Researcher: How does this 94-residue minibinder sit on its target, 6-phosphogluconolactonase from Armatimonadota?

Target: MNPTIETLSDADAVATRAAEIVVTTALQAVMERERFTWVLSGGSTPERLYTLLTQSPYKDQMPWEETFVFMGDERFVPEEDPAHNFSMARRALLDHVPVPPANRYPIETYLPSAADAADEYAGRLRDFFDGEAMVFDLILLGLGDDGHTASLFPGKPSLDETDKPVVGSEPGHLPPPVERVTLTFPVLNAARNVLFLVTGEKKREKLAQVLSGGASVSDVPAAGIKPVNGTLIFLADEAAVKK

Starting design: HEGIERFLEKLRRYGFEPEVLLEIEDGDTVYLIIALNFVGQDVPYAAVARFERDSRGRLRLKALQYLHSASSLEEVEEWVRSEEFREVMRRLMQ

Backbone model:
């Protein structure tokens, strides 16, 4: 499956198009499998999307009660920390839409270590999928200025994981300087739909490298996202697209 | 068509009020253009459901894609008569 890139005028247009994709992907998942499993991301561009989904018309178009939310990565900090990804998603989205509390799967950060948190989350994911393959319906990803995605950072050992669905990682080079808990390439590449949201001129070089097809995963981890049996869509604003 | 009827029944079960606007057959592929909204909500959008025939001749849903948002069913109906819609369908059916 070849990736699709859609270039939109600006970040608001990217968020609008992302909302449309989330709505139809959710509906298709519910029609085919009676649930929609959605992996959320932190970041300002996903936050725009989350806010938009709380408003008409998208709020009224989503099958919220059949939606299950998960995290692709998390900063290993208390929920009160401004850097906590799920807390942002809760404030921007989950507090305003009828996703049942039982359908929310945050990464636990009140455990002794990031490795413990990764093991705990992997266990909950295994229980949720009930022995079947961990195939998420939609995974949101961002592209870091350094080429990272989720918390899979350039040159880090987590890039080599081929078995574990979730790992703890040491602090990345980018702020904040905290440990992370992240889904791994095996899980990310098992997804039915992967949607990258890429905005701003700082992303231009890395996006071009990812789209070239020749970038090293060690240098540009986002280049390692190649869904085995799924779709890959990049939504980018004009600032992020190399001219 | 039994596959299409099952699809529409499932939509209604999940709280939608689907209206079929067009059905386009291209060999073993059928494109169903529908206006969708939740029951009791008046926020319709146009979508295309792509079906493909299986070995027994039954239609199976393969994709559901958002095409256009509107403020009324009438606006969705007008949009599916537009050149914009025709261009979108040309791309999808390639």
């Amino acid at each position: 499956m070849n990736p699709t890139i859609e270039t939109l005028s600006d970040a608001d247009a990217v968020a609008t198009r992302a909302a449309e994709i989330v709505v139809t992907t959710a509906l298709q998942a519910v029609m085919e499998r009676e649930r929609f499993t959605w992996v959320l991301s932190g970041g300002s561009t996903p936050e725009r999307l989350y806010t938009l989904l709380t408003q008409s018309p998208y709020k009224d178009q989503m099958p919220w009660e059949e939606t299950f939310v998960f995290m692709g990565d998390e900063r290993f900090v208390p929920e009160e920390d401004p850097a906590h990804n799920f807390s942002m998603a809760r404030r921007a989205l989950l507090d305003h839409v009828p996703v049942p509390p039982a359908n929310r799967y945050p990464i636990e950060t009140y455990l002794p270590s990031a490795a413990d948190a990764a093991d705990e989350y992997a266990g909950r994911l295994r229980d949720f999928f009930d022995g079947e393959a961990m195939v998420f319906d939609l995974i949101l990803l961002g592209l870091g200025d350094d080429g990272h995605t989720a918390s899979l950072f350039p040159g880090k050992p987590s890039l080599d994981e081929t078995d574990k669905p979730v790992v703890g990682s040491e602090p990345g080079h980018l702020p904040p300087p905290v440990e992370r808990v992240t889904l791994t390439f095996p899980v990310l590449n098992a997804a039915r739909n992967v949607l990258f949201l890429v905005t701003g001129e700082k992303k231009r070089e890395k996006l071009a490298q990812v789209l070239s097809g020749g970038a090293s995963v060690s240098d540009v981890p986002a280049a390692g996202i190649k869904p085995v049996n799924g779709t890959l869509i990049f939504l980018a604003d004009e600032a992020a697209v190399k001219k | 068509h039994e596959g299409i009827e099952r699809f529409l029944e499932k939509l209604r079960r999940y709280g939608f009020e689907p209206e079929v606007l067009l059905e386009i057959e291209d060999g073993d592929t059928v494109y169903l253009i529908i206006a969708l909204n939740f029951v009791g909500q008046d926020v319709p959008y146009a979508a295309v459901a792509r079906f493909e025939r299986d070995s027994r001749g039954r239609l199976r849903l393969k994709a559901l894609q958002y095409l256009h948002s509107a403020s009324s069913l009438e606006e969705v109906e007008e949009w599916v008569r537009s050149e914009e819609f025709r261009e979108v369908m040309r791309r999808l059916m390639q």

Modeller: The structures and outcomes here are all computed, with nothing measured in an assay. The binder's first helix gathers F7, K10, L11 and Y14 around target M31, and binder F16 meets target L27. The fourth strand lies along the same target helix, touching its E20, T24, L27 and Q28. Binder F38, Q41, V43 and Y45 cover a second patch around target P57, D60 and Q61. Each design is compared with the best so far, the baseline.

Researcher: What about V to I at position 43 with L to H at position 61? Binder V43, in a loop, rests on target P57, and L61, in the fourth strand, grazes target Q28 and E32.

Modeller: Predicted binding is much weaker. No reliable binding geometry emerges, so contacts cannot show whether the bulkier isoleucine or the more polar histidine is responsible.

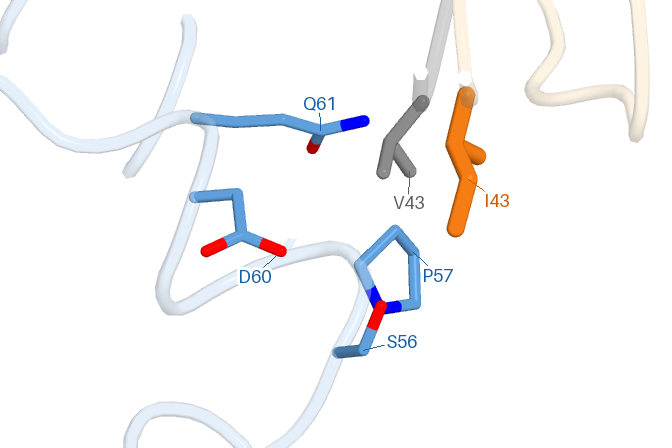
V to I at position 43, overlaid on the earlier pose, with the old side chain gray, the new one orange and target S56, P57, D60 and Q61 blue. Dashes in these pictures mark polar contacts in a single prediction; only those that persist from model to model count as bonds in the text.

Researcher: And L to W at position 11 with Y to I at position 66? Binder L11 touches target L27 and M31, while Y66 lies against target E20 and T24.

Modeller: This pair weakens predicted binding, and the binder's placement becomes uncertain. Tryptophan may crowd the helix contact, or isoleucine may lack tyrosine's reach.

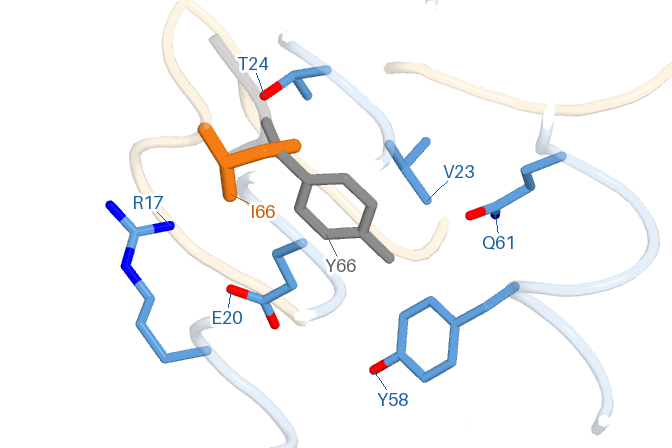
Y to I at position 66, near target E20, V23, T24 and Q61.

Researcher: What does F to V at position 7 do? The phenylalanine leans on target M31.

Modeller: Predicted binding is much stronger, and this becomes the baseline. Valine still touches M31. Binder Y14 gains target L27 and P63, and binder Q41 gains a hydrogen bond to the backbone of target P57, though binder L11, Q41 and Y45 lose some packing. The smaller side chain may let the binder settle differently across both patches.

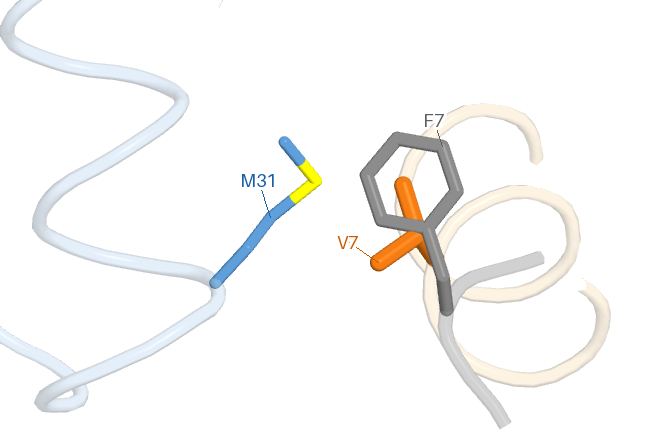
F to V at position 7, beside target M31.

Researcher: Suppose V to F at position 7 comes with Y to R at position 14. Binder V7 touches target M31, and Y14 covers target L27, V30 and P63.

Modeller: That gives far weaker predicted binding. Phenylalanine keeps M31. Arginine keeps V30 and forms a salt bridge with target E66, but leaves L27 and P63, while binder L61 loses its backbone hydrogen bonds to target Q28 and E32. Undoing the valine substitution could explain much of this, so arginine's share is unclear.

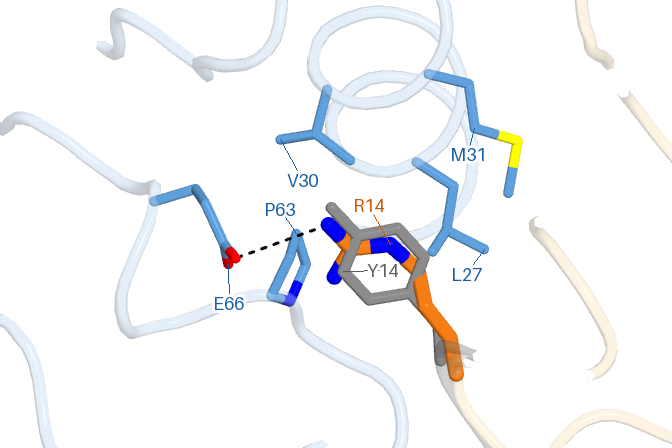
Y to R at position 14, among target L27, V30, M31, P63 and E66.

Researcher: How about L to Y at position 11 and Q to Y at position 65? Binder L11 now rests on target M31, and Q65, in the fourth strand, just brushes target T24.

Modeller: Binding is predicted to be much weaker, with no dependable pose. Both designs with a large aromatic at position 11 suffer, suggesting limited room, but each carries a second substitution.

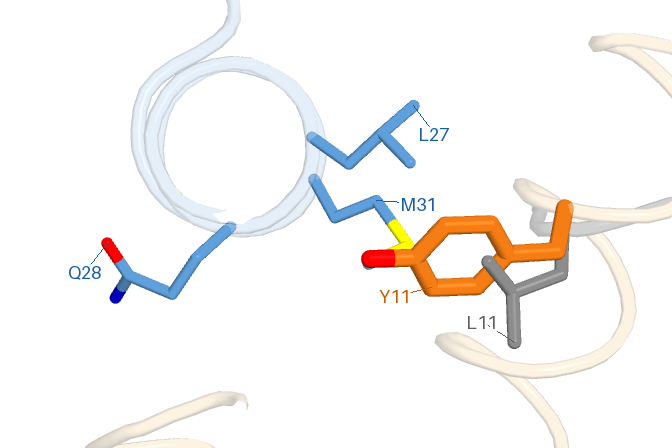
L to Y at position 11, overlaid on the earlier pose near target L27, Q28 and M31.

Researcher: Take E to R at position 2 with R to A at position 13. Both sit in the first helix, without lasting target contact.

Modeller: Predicted binding is stronger, and both join the baseline. Neither new residue steadily touches the target, and binder L61 loses its packing against target M31. The contacts do not explain the gain.

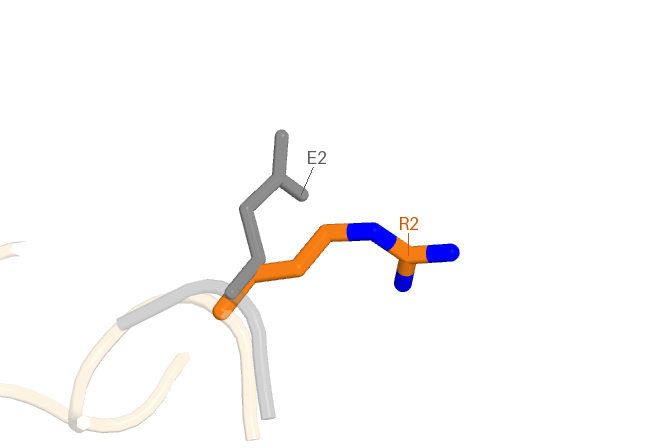
E to R at position 2, with no target residue close enough to draw.

Researcher: And S to R at position 55, a loop residue that also makes no steady contact?

Modeller: Predicted binding is essentially unchanged. Arginine finds no lasting partner either, which probably explains why, and the baseline keeps serine.

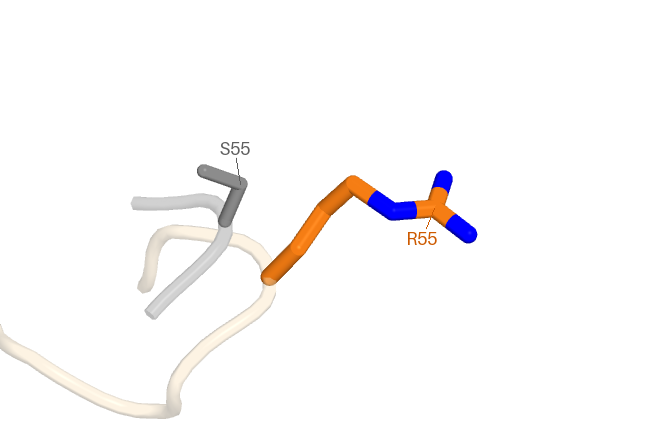
S to R at position 55, with no target residue within drawing range.

Researcher: What follows from Y to F at position 14 with R to N at position 60? Binder Y14 contacts target L27, V30 and P63, and R60, in the fourth strand, skims target E32.

Modeller: The result is weaker predicted binding. Phenylalanine trades P63 for target M31, and asparagine still only skims E32. Binder L61 picks up M31 but loses its backbone hydrogen bond to E32. The tyrosine hydroxyl may help position the ring, or the change at 60 may disturb its neighbour.

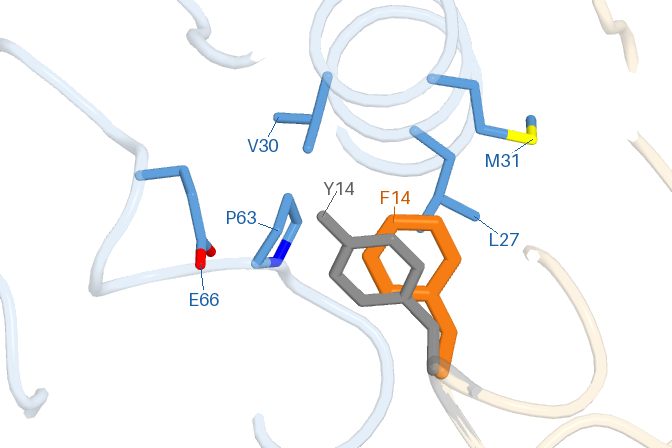
Y to F at position 14, with target L27, V30, M31, P63 and E66.

Researcher: What about K to I at position 10? The lysine lies against target M31 and hydrogen-bonds to its backbone.

Modeller: This alone makes predicted binding far weaker, and the binder cannot be placed with confidence. Isoleucine's side chain is shorter and cannot donate a hydrogen bond, so lysine's reach and polar tip probably matter.

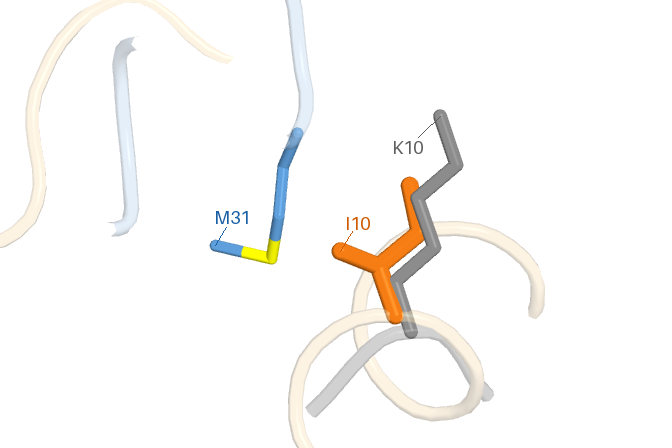
K to I at position 10, overlaid on the earlier pose beside target M31.

Researcher: Consider F to Y at position 38 with P to Y at position 44. Binder F38, in the second strand, touches target D60 and Q61, while P44, in the third, has no steady contact.

Modeller: Here predicted binding is stronger, and the baseline takes both. Y38 keeps the same partners, and Y44 finds none. Binder Y45 exchanges its contacts with target E20 for a hydrogen bond to Q61, binder V43 gains target P57, and binder Y14 gains target M31. The sheet may sit better on the second patch, though neither substitution can be credited alone.

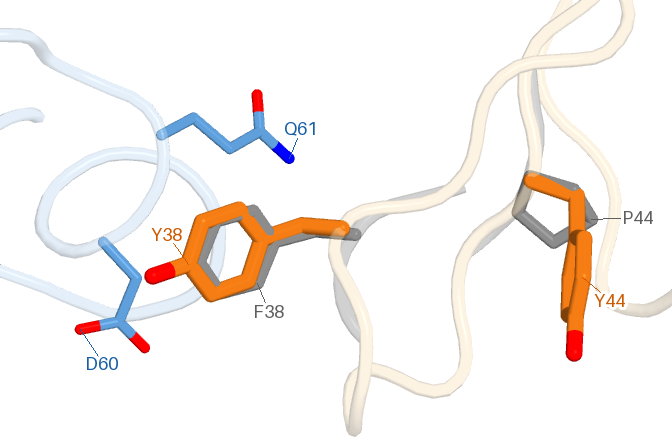
F to Y at position 38 and P to Y at position 44, with target D60 and Q61.

Researcher: And Y to H at position 38 with Q to V at position 41? Binder Y38 rests on target D60 and Q61, and Q41, in a loop, hydrogen-bonds to both and to the backbone of target P57.

Modeller: Predicted binding comes out weaker. Histidine keeps the packing and adds a hydrogen bond to the D60 backbone. Valine touches P57 and D60 but makes none of glutamine's hydrogen bonds, a plausible cost on this polar patch.

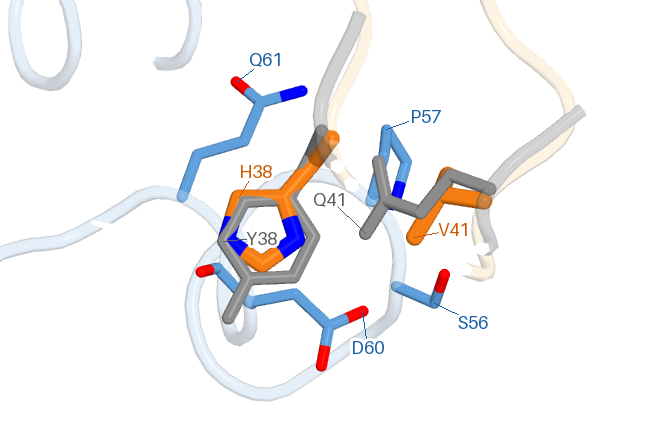
Q to V at position 41 and Y to H at position 38, near target P57, D60 and Q61.

Researcher: How does L to Y at position 61 fare with Q to D at position 65? Binder L61 meets target Q28 and E32 through packing and backbone hydrogen bonds, and Q65 grazes target R17 and T24.

Modeller: Far weaker binding is predicted, without a trustworthy pose. Both designs replacing L61 fare badly, hinting that leucine helps seat the strand, though neither isolates it.

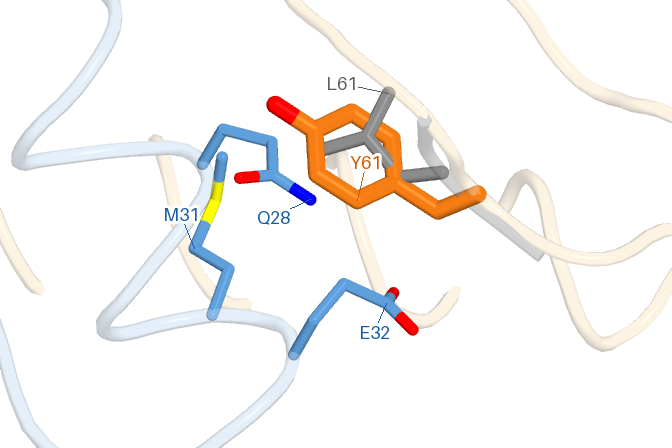
L to Y at position 61, overlaid on the earlier pose near target Q28, M31 and E32.

Researcher: What of F to W at position 16 with Y to P at position 38? Binder F16, in the first strand, spans target L27 and Q61, and Y38 touches target D60 and Q61.

Modeller: They make predicted binding much weaker and leave the arrangement unresolved. Proline may disrupt the strand, or tryptophan may not fit between the patches.

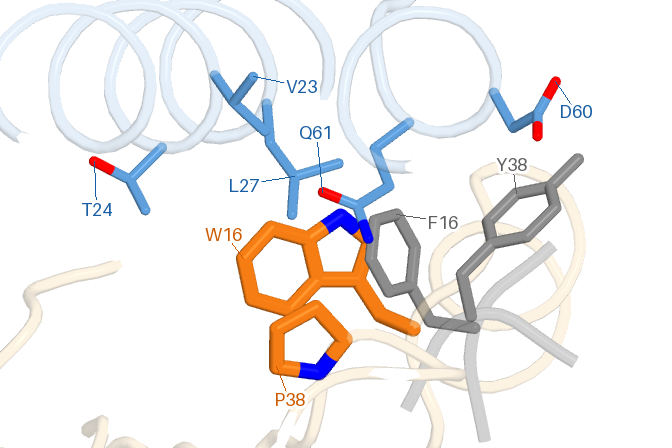
F to W at position 16 and Y to P at position 38, overlaid on the earlier pose near target L27, D60 and Q61.

Researcher: Now pair Y to H at position 38 with Q to E at position 65. Again, the tyrosine meets target D60 and Q61, and the glutamine brushes target R17 and T24.

Modeller: Predicted binding holds about level, so the baseline stays. Histidine again bonds to the D60 backbone, and binder Y14 loses target M31. Glutamate forms a salt bridge with R17 but approaches target E6, so attraction and repulsion may cancel. This points to valine at 41 as the likelier problem in the earlier histidine design, unless glutamate masks a cost here.

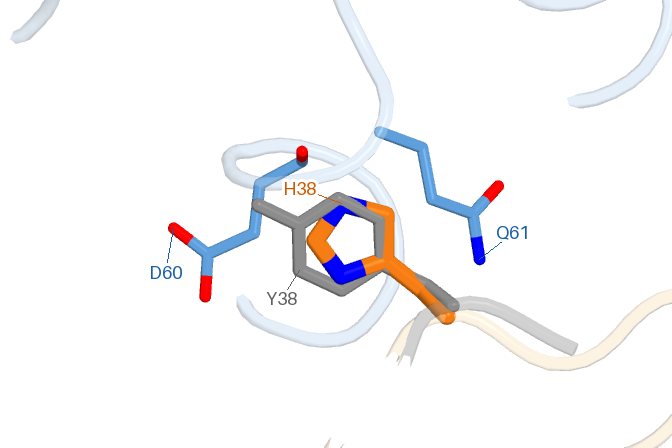
Y to H at position 38, beside target D60 and Q61.

Researcher: And L to P at position 64? This fourth-strand leucine contacts target T24 and L27, and its backbone hydrogen-bonds to T24.

Modeller: Predicted binding is far weaker, and no convincing pose remains. Proline lacks a backbone amide hydrogen and suits strands poorly, so it probably upsets both hydrogen bonding and packing.

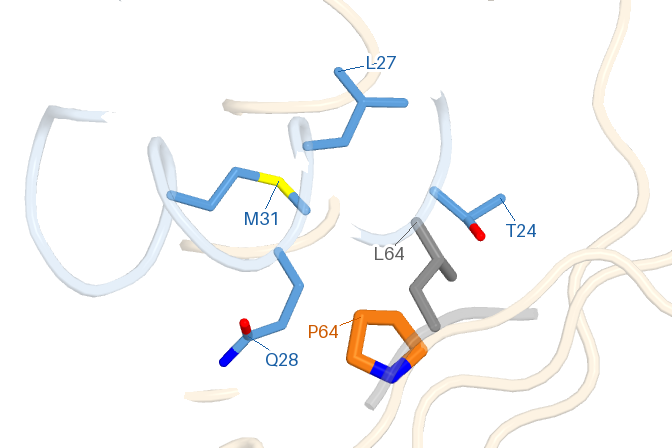
L to P at position 64, overlaid on the earlier pose near target T24, L27, Q28 and M31.

Researcher: Which design is best overall?

Modeller: The one carrying R2, V7, A13, Y38 and Y44, whose predicted binding is much stronger than the starting design's.

Final design: HRGIERVLEKLRAYGFEPEVLLEIEDGDTVYLIIALNYVGQDVYYAAVARFERDSRGRLRLKALQYLHSASSLEEVEEWVRSEEFREVMRRLMQ

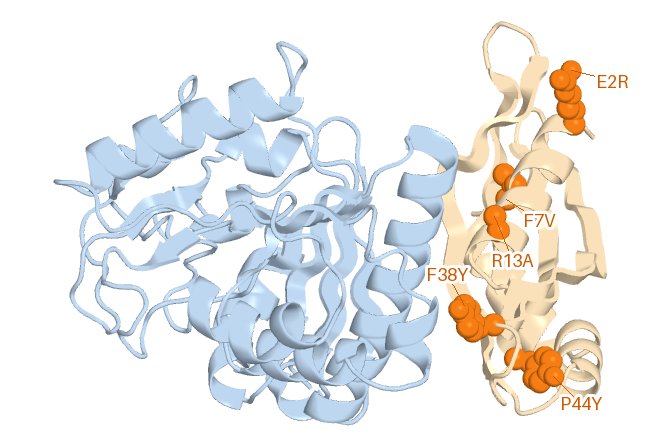
The final complex, with the target pale blue, the binder pale orange and side chains that differ from the start as orange spheres.

Researcher: So what does this target want from a binder?

Modeller: Around target L27, V30 and M31, the predictions favor hydrophobic packing from binder V7, L11, Y14 and F16, with K10 bonding to the M31 backbone. Along that target helix, they favor an undisturbed binder strand bearing leucines at 61 and 64 and tyrosine at 66. At target P57, D60 and Q61, they favor a ring such as tyrosine at binder position 38 and hydrogen-bonding side chains like Q41 and Y45.

Single substitutions give the clearest predicted warnings: avoid phenylalanine at 7, isoleucine at 10 and proline at 64. Paired substitutions argue more tentatively against larger aromatics at 11 or 16, proline at 38, and replacing binder Y14, Q41, L61 or Y66. A new salt bridge is no guarantee of stronger predicted binding.